User: The target is an Lrp/AsnC family transcriptional regulator from Thermoprotei: MEAVLLINCIPGKEDEISQKLRTLPWVKVVYLVYGTYDIVVVIDVPTRDDLRTLVTKHIRGINGILSTTTLLVYERYEGLSV

The starting nanobody, numbered sequentially, is: QVQLQESGGGLVQAGGSLRLSCAASGSGISIKPAGWYRQAPGKLRELVAAISIYRTTIYADSVKGRFTISRDNAKNTVYLQMNSLKAEDTAVYYCNARIYRGSRLDSYWGQGTQVTVSS

A model of the two together, with the target as the first chain:
Amino acid sequence: MEAVLLINCIPGKEDEISQKLRTLPWVKVVYLVYGTYDIVVVIDVPTRDDLRTLVTKHIRGINGILSTTTLLVYERYEGLSV
Amino acid sequence: QVQLQESGGGLVQAGGSLRLSCAASGSGISIKPAGWYRQAPGKLRELVAAISIYRTTIYADSVKGRFTISRDNAKNTVYLQMNSLKAEDTAVYYCNARIYRGSRLDSYWGQGTQVTVSS
Repeated sequence: MEAVLLINCIPGKEDEISQKLRTLPWVKVVYLVYGTYDIVVVIDVPTRDDLRTLVTKHIRGINGILSTTTLLVYERYEGLSV
Repeated sequence: QVQLQESGGGLVQAGGSLRLSCAASGSGISIKPAGWYRQAPGKLRELVAAISIYRTTIYADSVKGRFTISRDNAKNTVYLQMNSLKAEDTAVYYCNARIYRGSRLDSYWGQGTQVTVSS
């Protein structure tokens, strides 16, 4: 089960938070981004309950995170030109 | 072909200990995140513990302080040390591992091992 997590954090905490996130189980990639959000995380978990546990008990508890928004992936296509 | 094999289950008295092992077989594999799950009769399967390749761990509240997840990356093996076992720990225990196959991160489940805790 794949999900995309959109994160806002305290300005200047992006690197610190990203280094913590990248060590967690089921975190595939962490993007630091410009724009409305600060960090985007791609997550791939065995079960839906694992996603809820990871986000609510382990990610949201990281100091400096202000908000998270979870996008459940219902379909993914690989690019063909790469 | 990648396969996960659990071992170490059995019958144990309350207060006792067991160590579960989950070994991945296959050529050129590297386990990324791995976890232990359990299912008691008539209940939903639940997460017990998970561990990343960097050894960051997650535990269910019901097992914190009693169970320890660990890994030996050279052996492609994940362990669950279960101490101070209680009757409510009785379940089938399953291993899950995420393993790269080429550029894809695939999920693998073991067949399960029974743990029975008697009074």

Advisor: All structures and outcomes here are computed predictions, untested by experiment.

User: Rate Tyr54Trp with Thr56Val as a change to binding. Both binder residues, in CDR2, touch target Thr23; Thr56 also hydrogen-bonds to it and touches target Leu24.

Advisor: Beneficial, the predictions say, so this candidate becomes the template for further edits. Both positions keep their packing, though Val56 loses the hydrogen bonds. Nonpolar contact may suffice here, but neither edit is isolated.

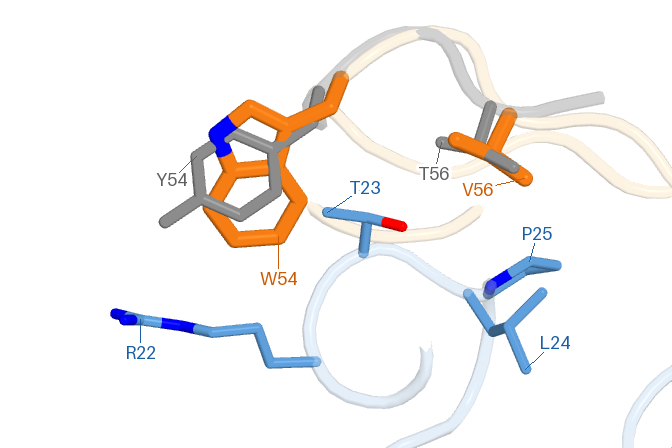
Thr56Val and Tyr54Trp by target Thr23 and Leu24, with old side chains gray, new ones orange and target residues blue. Here and below, any dashes link polar atoms that lie close in one sampled model; the description keeps to bonds found in a majority of the models.

User: Tighter or looser after Ala50Met, Tyr59Gln and Arg98Met? Ala50 touches target Pro25 and Trp26, Tyr59 grazes target Thr53 and His58, and Arg98 touches target Trp26 and salt-bridges target Asp44.

Advisor: Looser, as modelled. Met50 keeps alanine's partners, Gln59 makes no lasting contact, and Met98 lies against target Asp44, Val45 and Pro46. These contacts don't identify the cause.

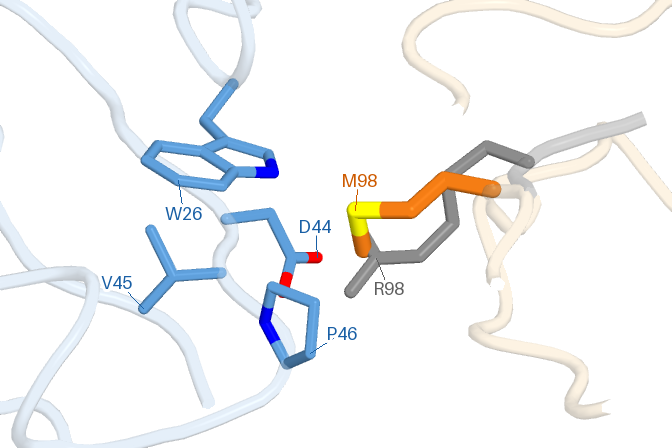
Arg98Met by target Trp26 and Asp44.

User: Is Pro33Asn with Arg98Ser likely to gain or lose affinity? Pro33, in CDR1, rests on target Pro25 and Trp26; Arg98, in CDR3, pairs with target Asp44.

Advisor: It is predicted to lose a great deal, with no reliable placement on the target. Small polar side chains may cover these rings poorly.

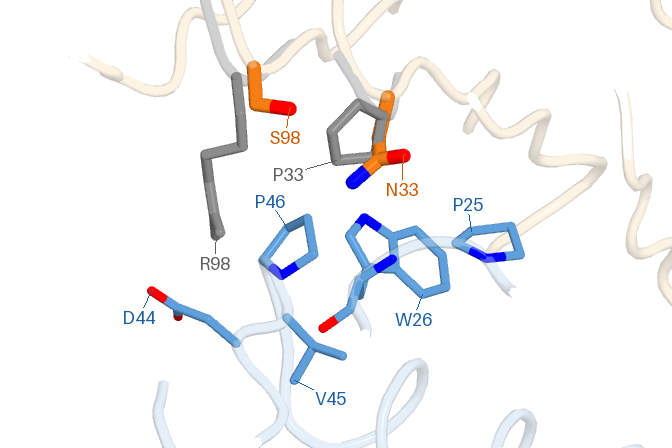
Arg98Ser and Pro33Asn by target Pro25, Trp26 and Asp44.

User: Ala34 and Gly35 graze target Trp26, which Arg98 also touches. Ala34Tyr, Gly35Met and Arg98Ile would impair recognition: true?

Advisor: True, and severely, in the prediction. No convincing complex forms, perhaps because the added bulk crowds target Trp26.

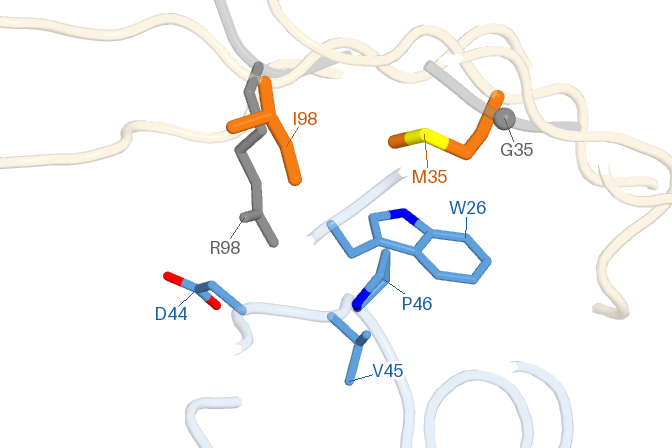
Arg98Ile and Gly35Met by target Trp26 and Asp44.

User: Rate Gly35Leu with Tyr59Val. Gly35 only brushes target Trp26, and Tyr59 target Thr53 and His58.

Advisor: Very harmful, by prediction, leaving the binder's position uncertain. Both candidates that enlarge Gly35 fare badly, suggesting limited room, though each carries other edits.

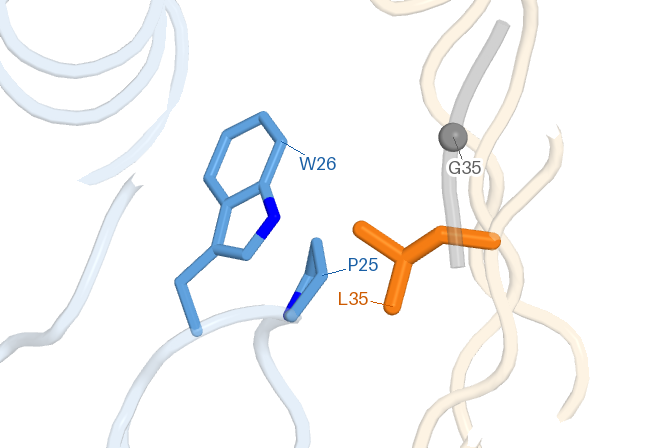
Gly35Leu by target Pro25 and Trp26.

User: Tighter or looser after Ser52Leu, Val56Pro and Ile58Met? Ser52 hydrogen-bonds to target Thr23's backbone, Val56 touches target Thr23 and Leu24, and Ile58 meets target Pro25 and His58.

Advisor: Much looser is the prediction, with no dependable arrangement. Leucine cannot supply serine's hydrogen bond, and proline may distort CDR2.

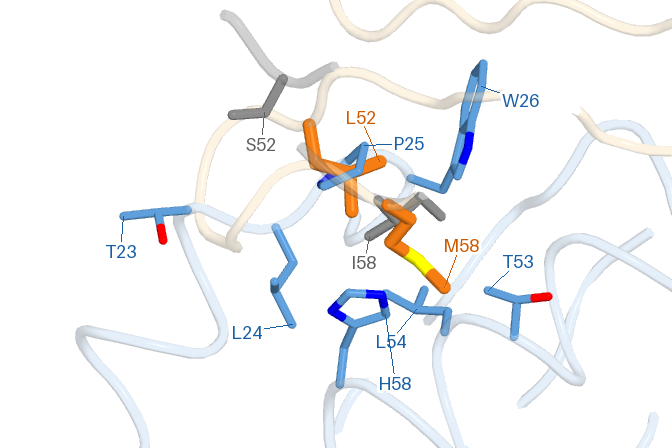
Ile58Met and Ser52Leu, overlaid on the template's pose, by target Thr23, Pro25 and His58.

User: Assess whether Pro33Thr gains or loses affinity. The proline sits against target Pro25 and Trp26.

Advisor: Likely neither; predicted affinity holds, and the template stays. Thr33 keeps both contacts and hydrogen-bonds to target Trp26's backbone. Its compact shape apparently substitutes for proline, without net benefit.

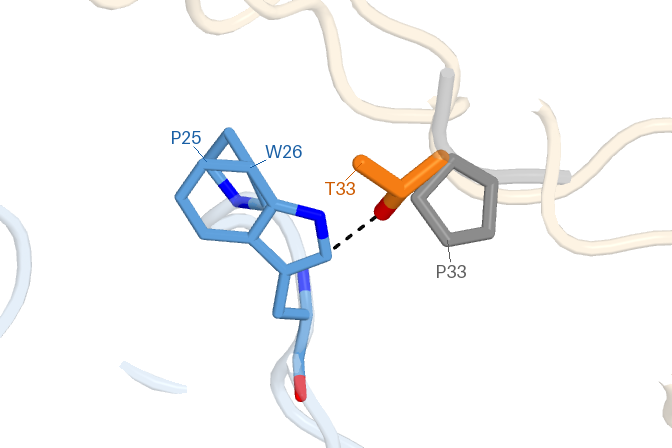
Pro33Thr by target Pro25 and Trp26.

User: Pro33, Ser52 and Val56 line the target from Thr23 to Trp26. Would Pro33Tyr, Ser52Asn and Val56Ala impair recognition?

Advisor: Yes, predicted recognition suffers greatly, and no trustworthy placement emerges. Tyrosine may be too large and alanine too small for this snug patch.

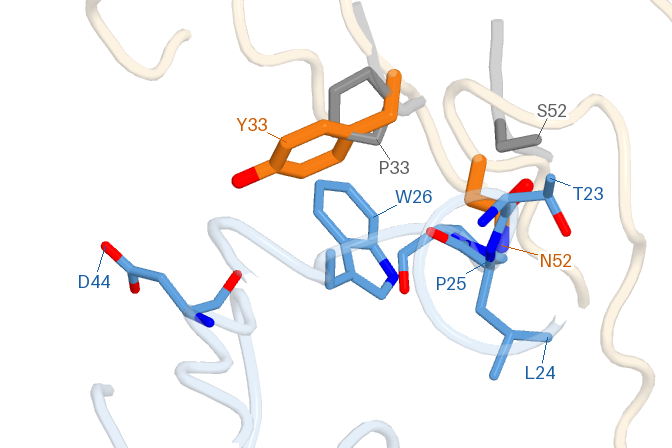
Pro33Tyr and Ser52Asn, overlaid on the template's pose, by target Thr23, Pro25 and Trp26.

User: Rate Ile51Val with Asn96Ile. Ile51 skims target Pro25, and Asn96 touches target Pro46.

Advisor: Strongly harmful, as computed. The complex is too uncertain to show why, although branched isoleucine might fit poorly where asparagine sits.

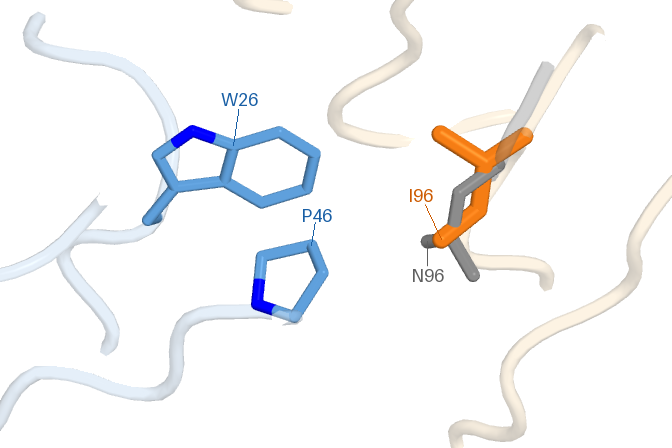
Asn96Ile by target Trp26 and Pro46.

User: Tighter or looser after Arg98Met alone? The arginine touches target Trp26 and holds target Asp44 through a salt bridge and a backbone hydrogen bond.

Advisor: Much tighter, the prediction says, and this becomes the template. Met98 lies along target Asp44, Val45 and Pro46, while binder Ser103 gains a hydrogen bond to target Glu78. A flexible nonpolar chain probably suits this patch better than a charge that is costly to bury. The earlier Met98 candidate's loss thus seems due to its other edits.

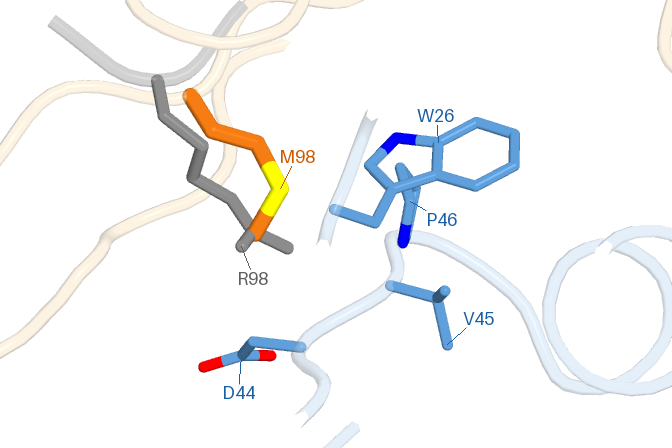
Arg98Met by target Asp44, Val45 and Pro46.

User: Does affinity rise or fall with Ser52Thr, Ile58Leu and Leu105Pro? Ser52 bonds to target Thr23, Ile58 touches target Pro25 and His58, and Leu105 meets target Lys28.

Advisor: It is expected to fall steeply, with no well-defined complex. Altered branching may upset CDR2's fit, or proline may bend CDR3.

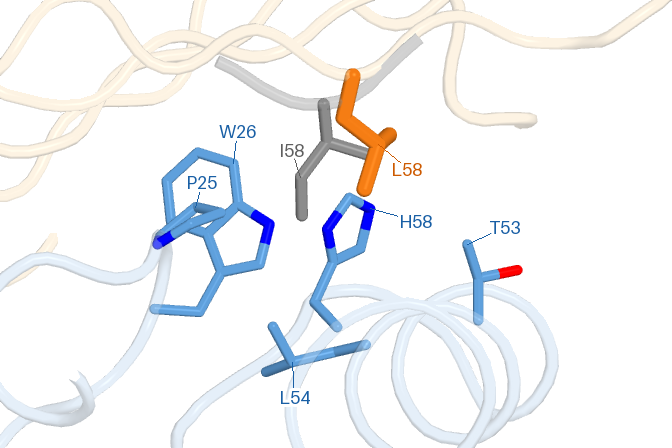
Ile58Leu by target Pro25 and His58.

User: Ser103 hydrogen-bonds to target Glu78, and Arg104 lies near the like-charged target Arg76. Ser103Gly with Arg104Glu would impair recognition: true?

Advisor: True, modelled recognition drops sharply. Gly103 loses the bond, and Glu104 sits near target Glu78, exchanging one like-charge pairing for another. Either could contribute.

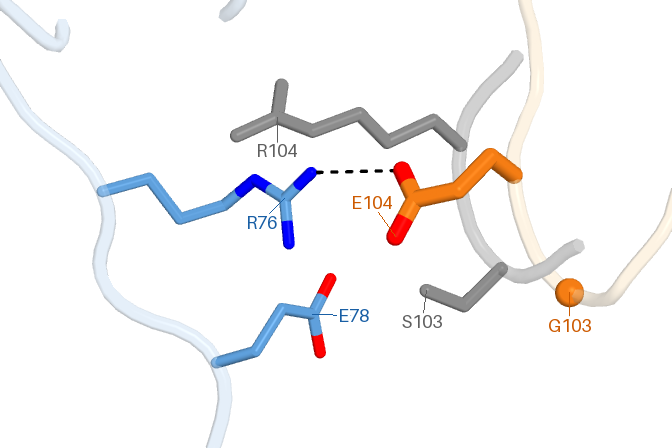
Arg104Glu and Ser103Gly by target Arg76 and Glu78.

User: Rate Ile29Val, Trp54Tyr and Asp106Asn. Trp54 touches target Thr23; the others have no consistent target contact.

Advisor: Beneficial, by prediction, and all three enter the template. The restored Tyr54 still touches target Thr23, while Val29 and Asn106 make no stable contact, so the contacts don't explain the gain.

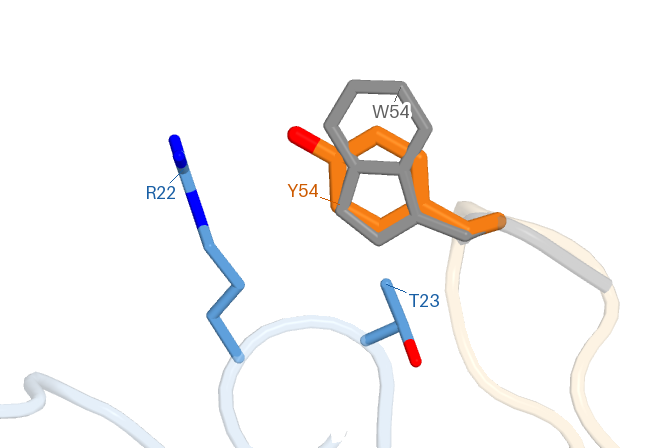
Trp54Tyr by target Arg22 and Thr23.

User: Tighter or looser after Ala50Met alone? This CDR2 alanine nestles against target Pro25 and Trp26.

Advisor: Far looser, as predicted. Met50 touches both, but binder Leu47 loses contact with target Trp26. The longer chain probably crowds this spot, which may also explain the earlier Met50 candidate.

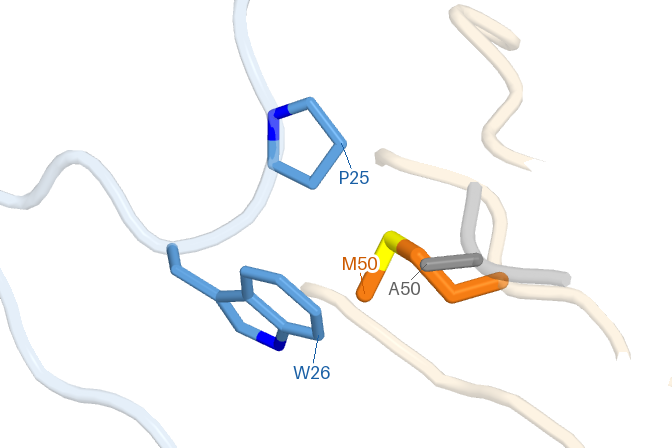
Ala50Met by target Pro25 and Trp26.

User: Assess Met98Ser with Arg104Glu for affinity. Met98 covers target Asp44 through Pro46, and Arg104 is near target Arg76.

Advisor: A large loss is predicted. Neither new residue holds a target contact, and the binder's Ser103 bond and Trp109 contact with target Pro46 disappear. Serine is probably too short to replace methionine, though Glu104 may share the blame.

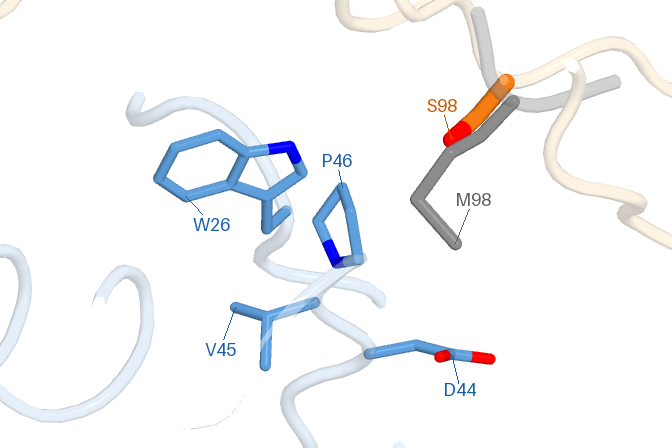
Met98Ser by target Asp44, Val45 and Pro46.

User: Ala50 touches target Pro25 and Trp26, Ile51 grazes that proline, and Val56 meets target Thr23 and Leu24. Would Ala50Val, Ile51Lys and Val56Ala impair recognition?

Advisor: Yes, greatly, as computed. Val50 keeps its partners, Lys51 stays marginal, and Ala56 only skims the target. Crowding at 50 and lost packing at 56 are plausible causes.

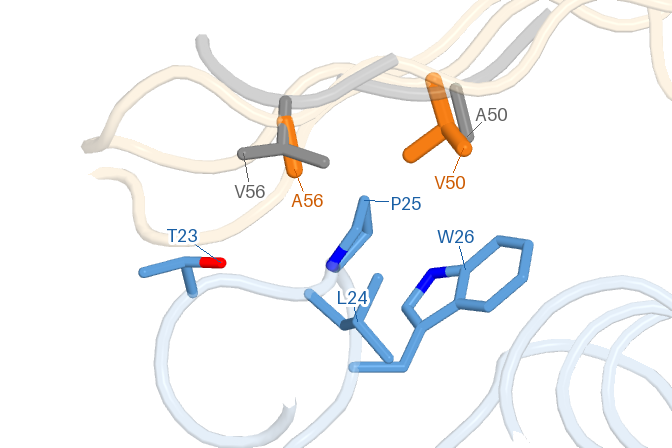
Val56Ala and Ala50Val by target Thr23 through Trp26.

User: Rate Ser52Leu, Asn96Tyr and Arg104Pro. Ser52 bonds to target Thr23, Asn96 touches target Pro46, and Arg104 neighbors target Arg76.

Advisor: Very harmful, in the prediction, with no credible docking. Bulk at 52 or 96, or proline's constraint on CDR3, could be responsible.

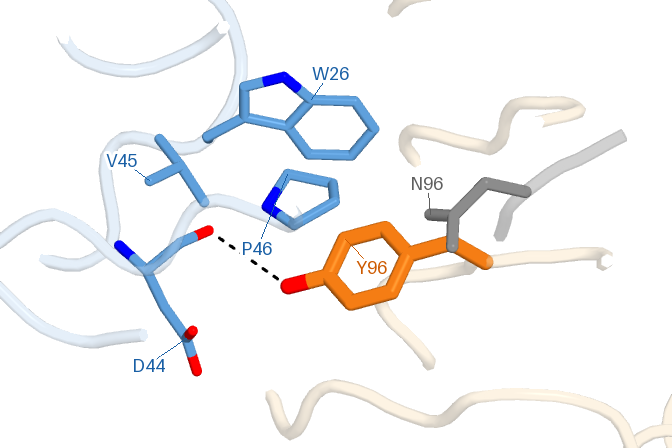
Asn96Tyr by target Trp26 and Pro46.

User: Which candidate is best overall?

Advisor: The template carrying Ile29Val, Thr56Val, Arg98Met and Asp106Asn, which has a confidently modelled interface and is predicted to bind far better than the start: QVQLQESGGGLVQAGGSLRLSCAASGSGVSIKPAGWYRQAPGKLRELVAAISIYRVTIYADSVKGRFTISRDNAKNTVYLQMNSLKAEDTAVYYCNAMIYRGSRLNSYWGQGTQVTVSS

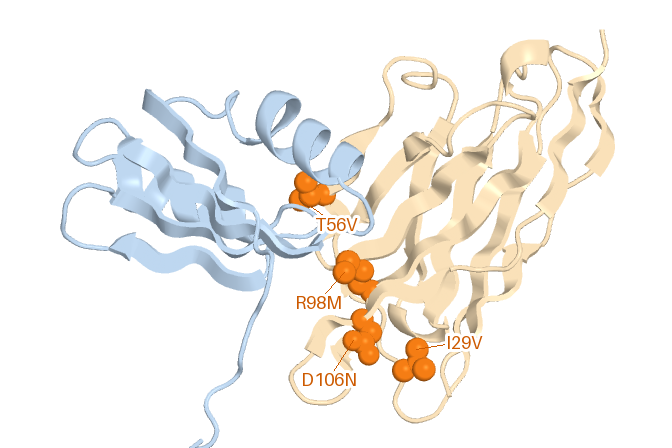
The final complex, with target pale blue, binder pale orange and side chains that differ from the start as orange spheres.

User: What does this target want from a binder?

Advisor: The predictions favor compact side chains against target Pro25 and Trp26: proline or threonine at binder position 33, alanine at 50 and probably glycine at 35. Along target Thr23 to Pro25, they favor keeping the binder's hydrogen-bonding Ser52 and the packing of Tyr54, Val56 and Ile58. The clearest preference is flexible, nonpolar methionine at 98, against target Asp44 through Pro46.

The best candidate also sets Asn96 and Trp109 against target Pro46, with polar links from Tyr37, Asp61 and Ser103 to target Asp50, Lys57 and Glu78, respectively.

The predictions argue against bulk at 50. Less certainly, because those edits come in groups, they disfavor larger residues at 35 and 52, replacing Asn96, serine at 98, glutamate at 104 and new prolines in the loops.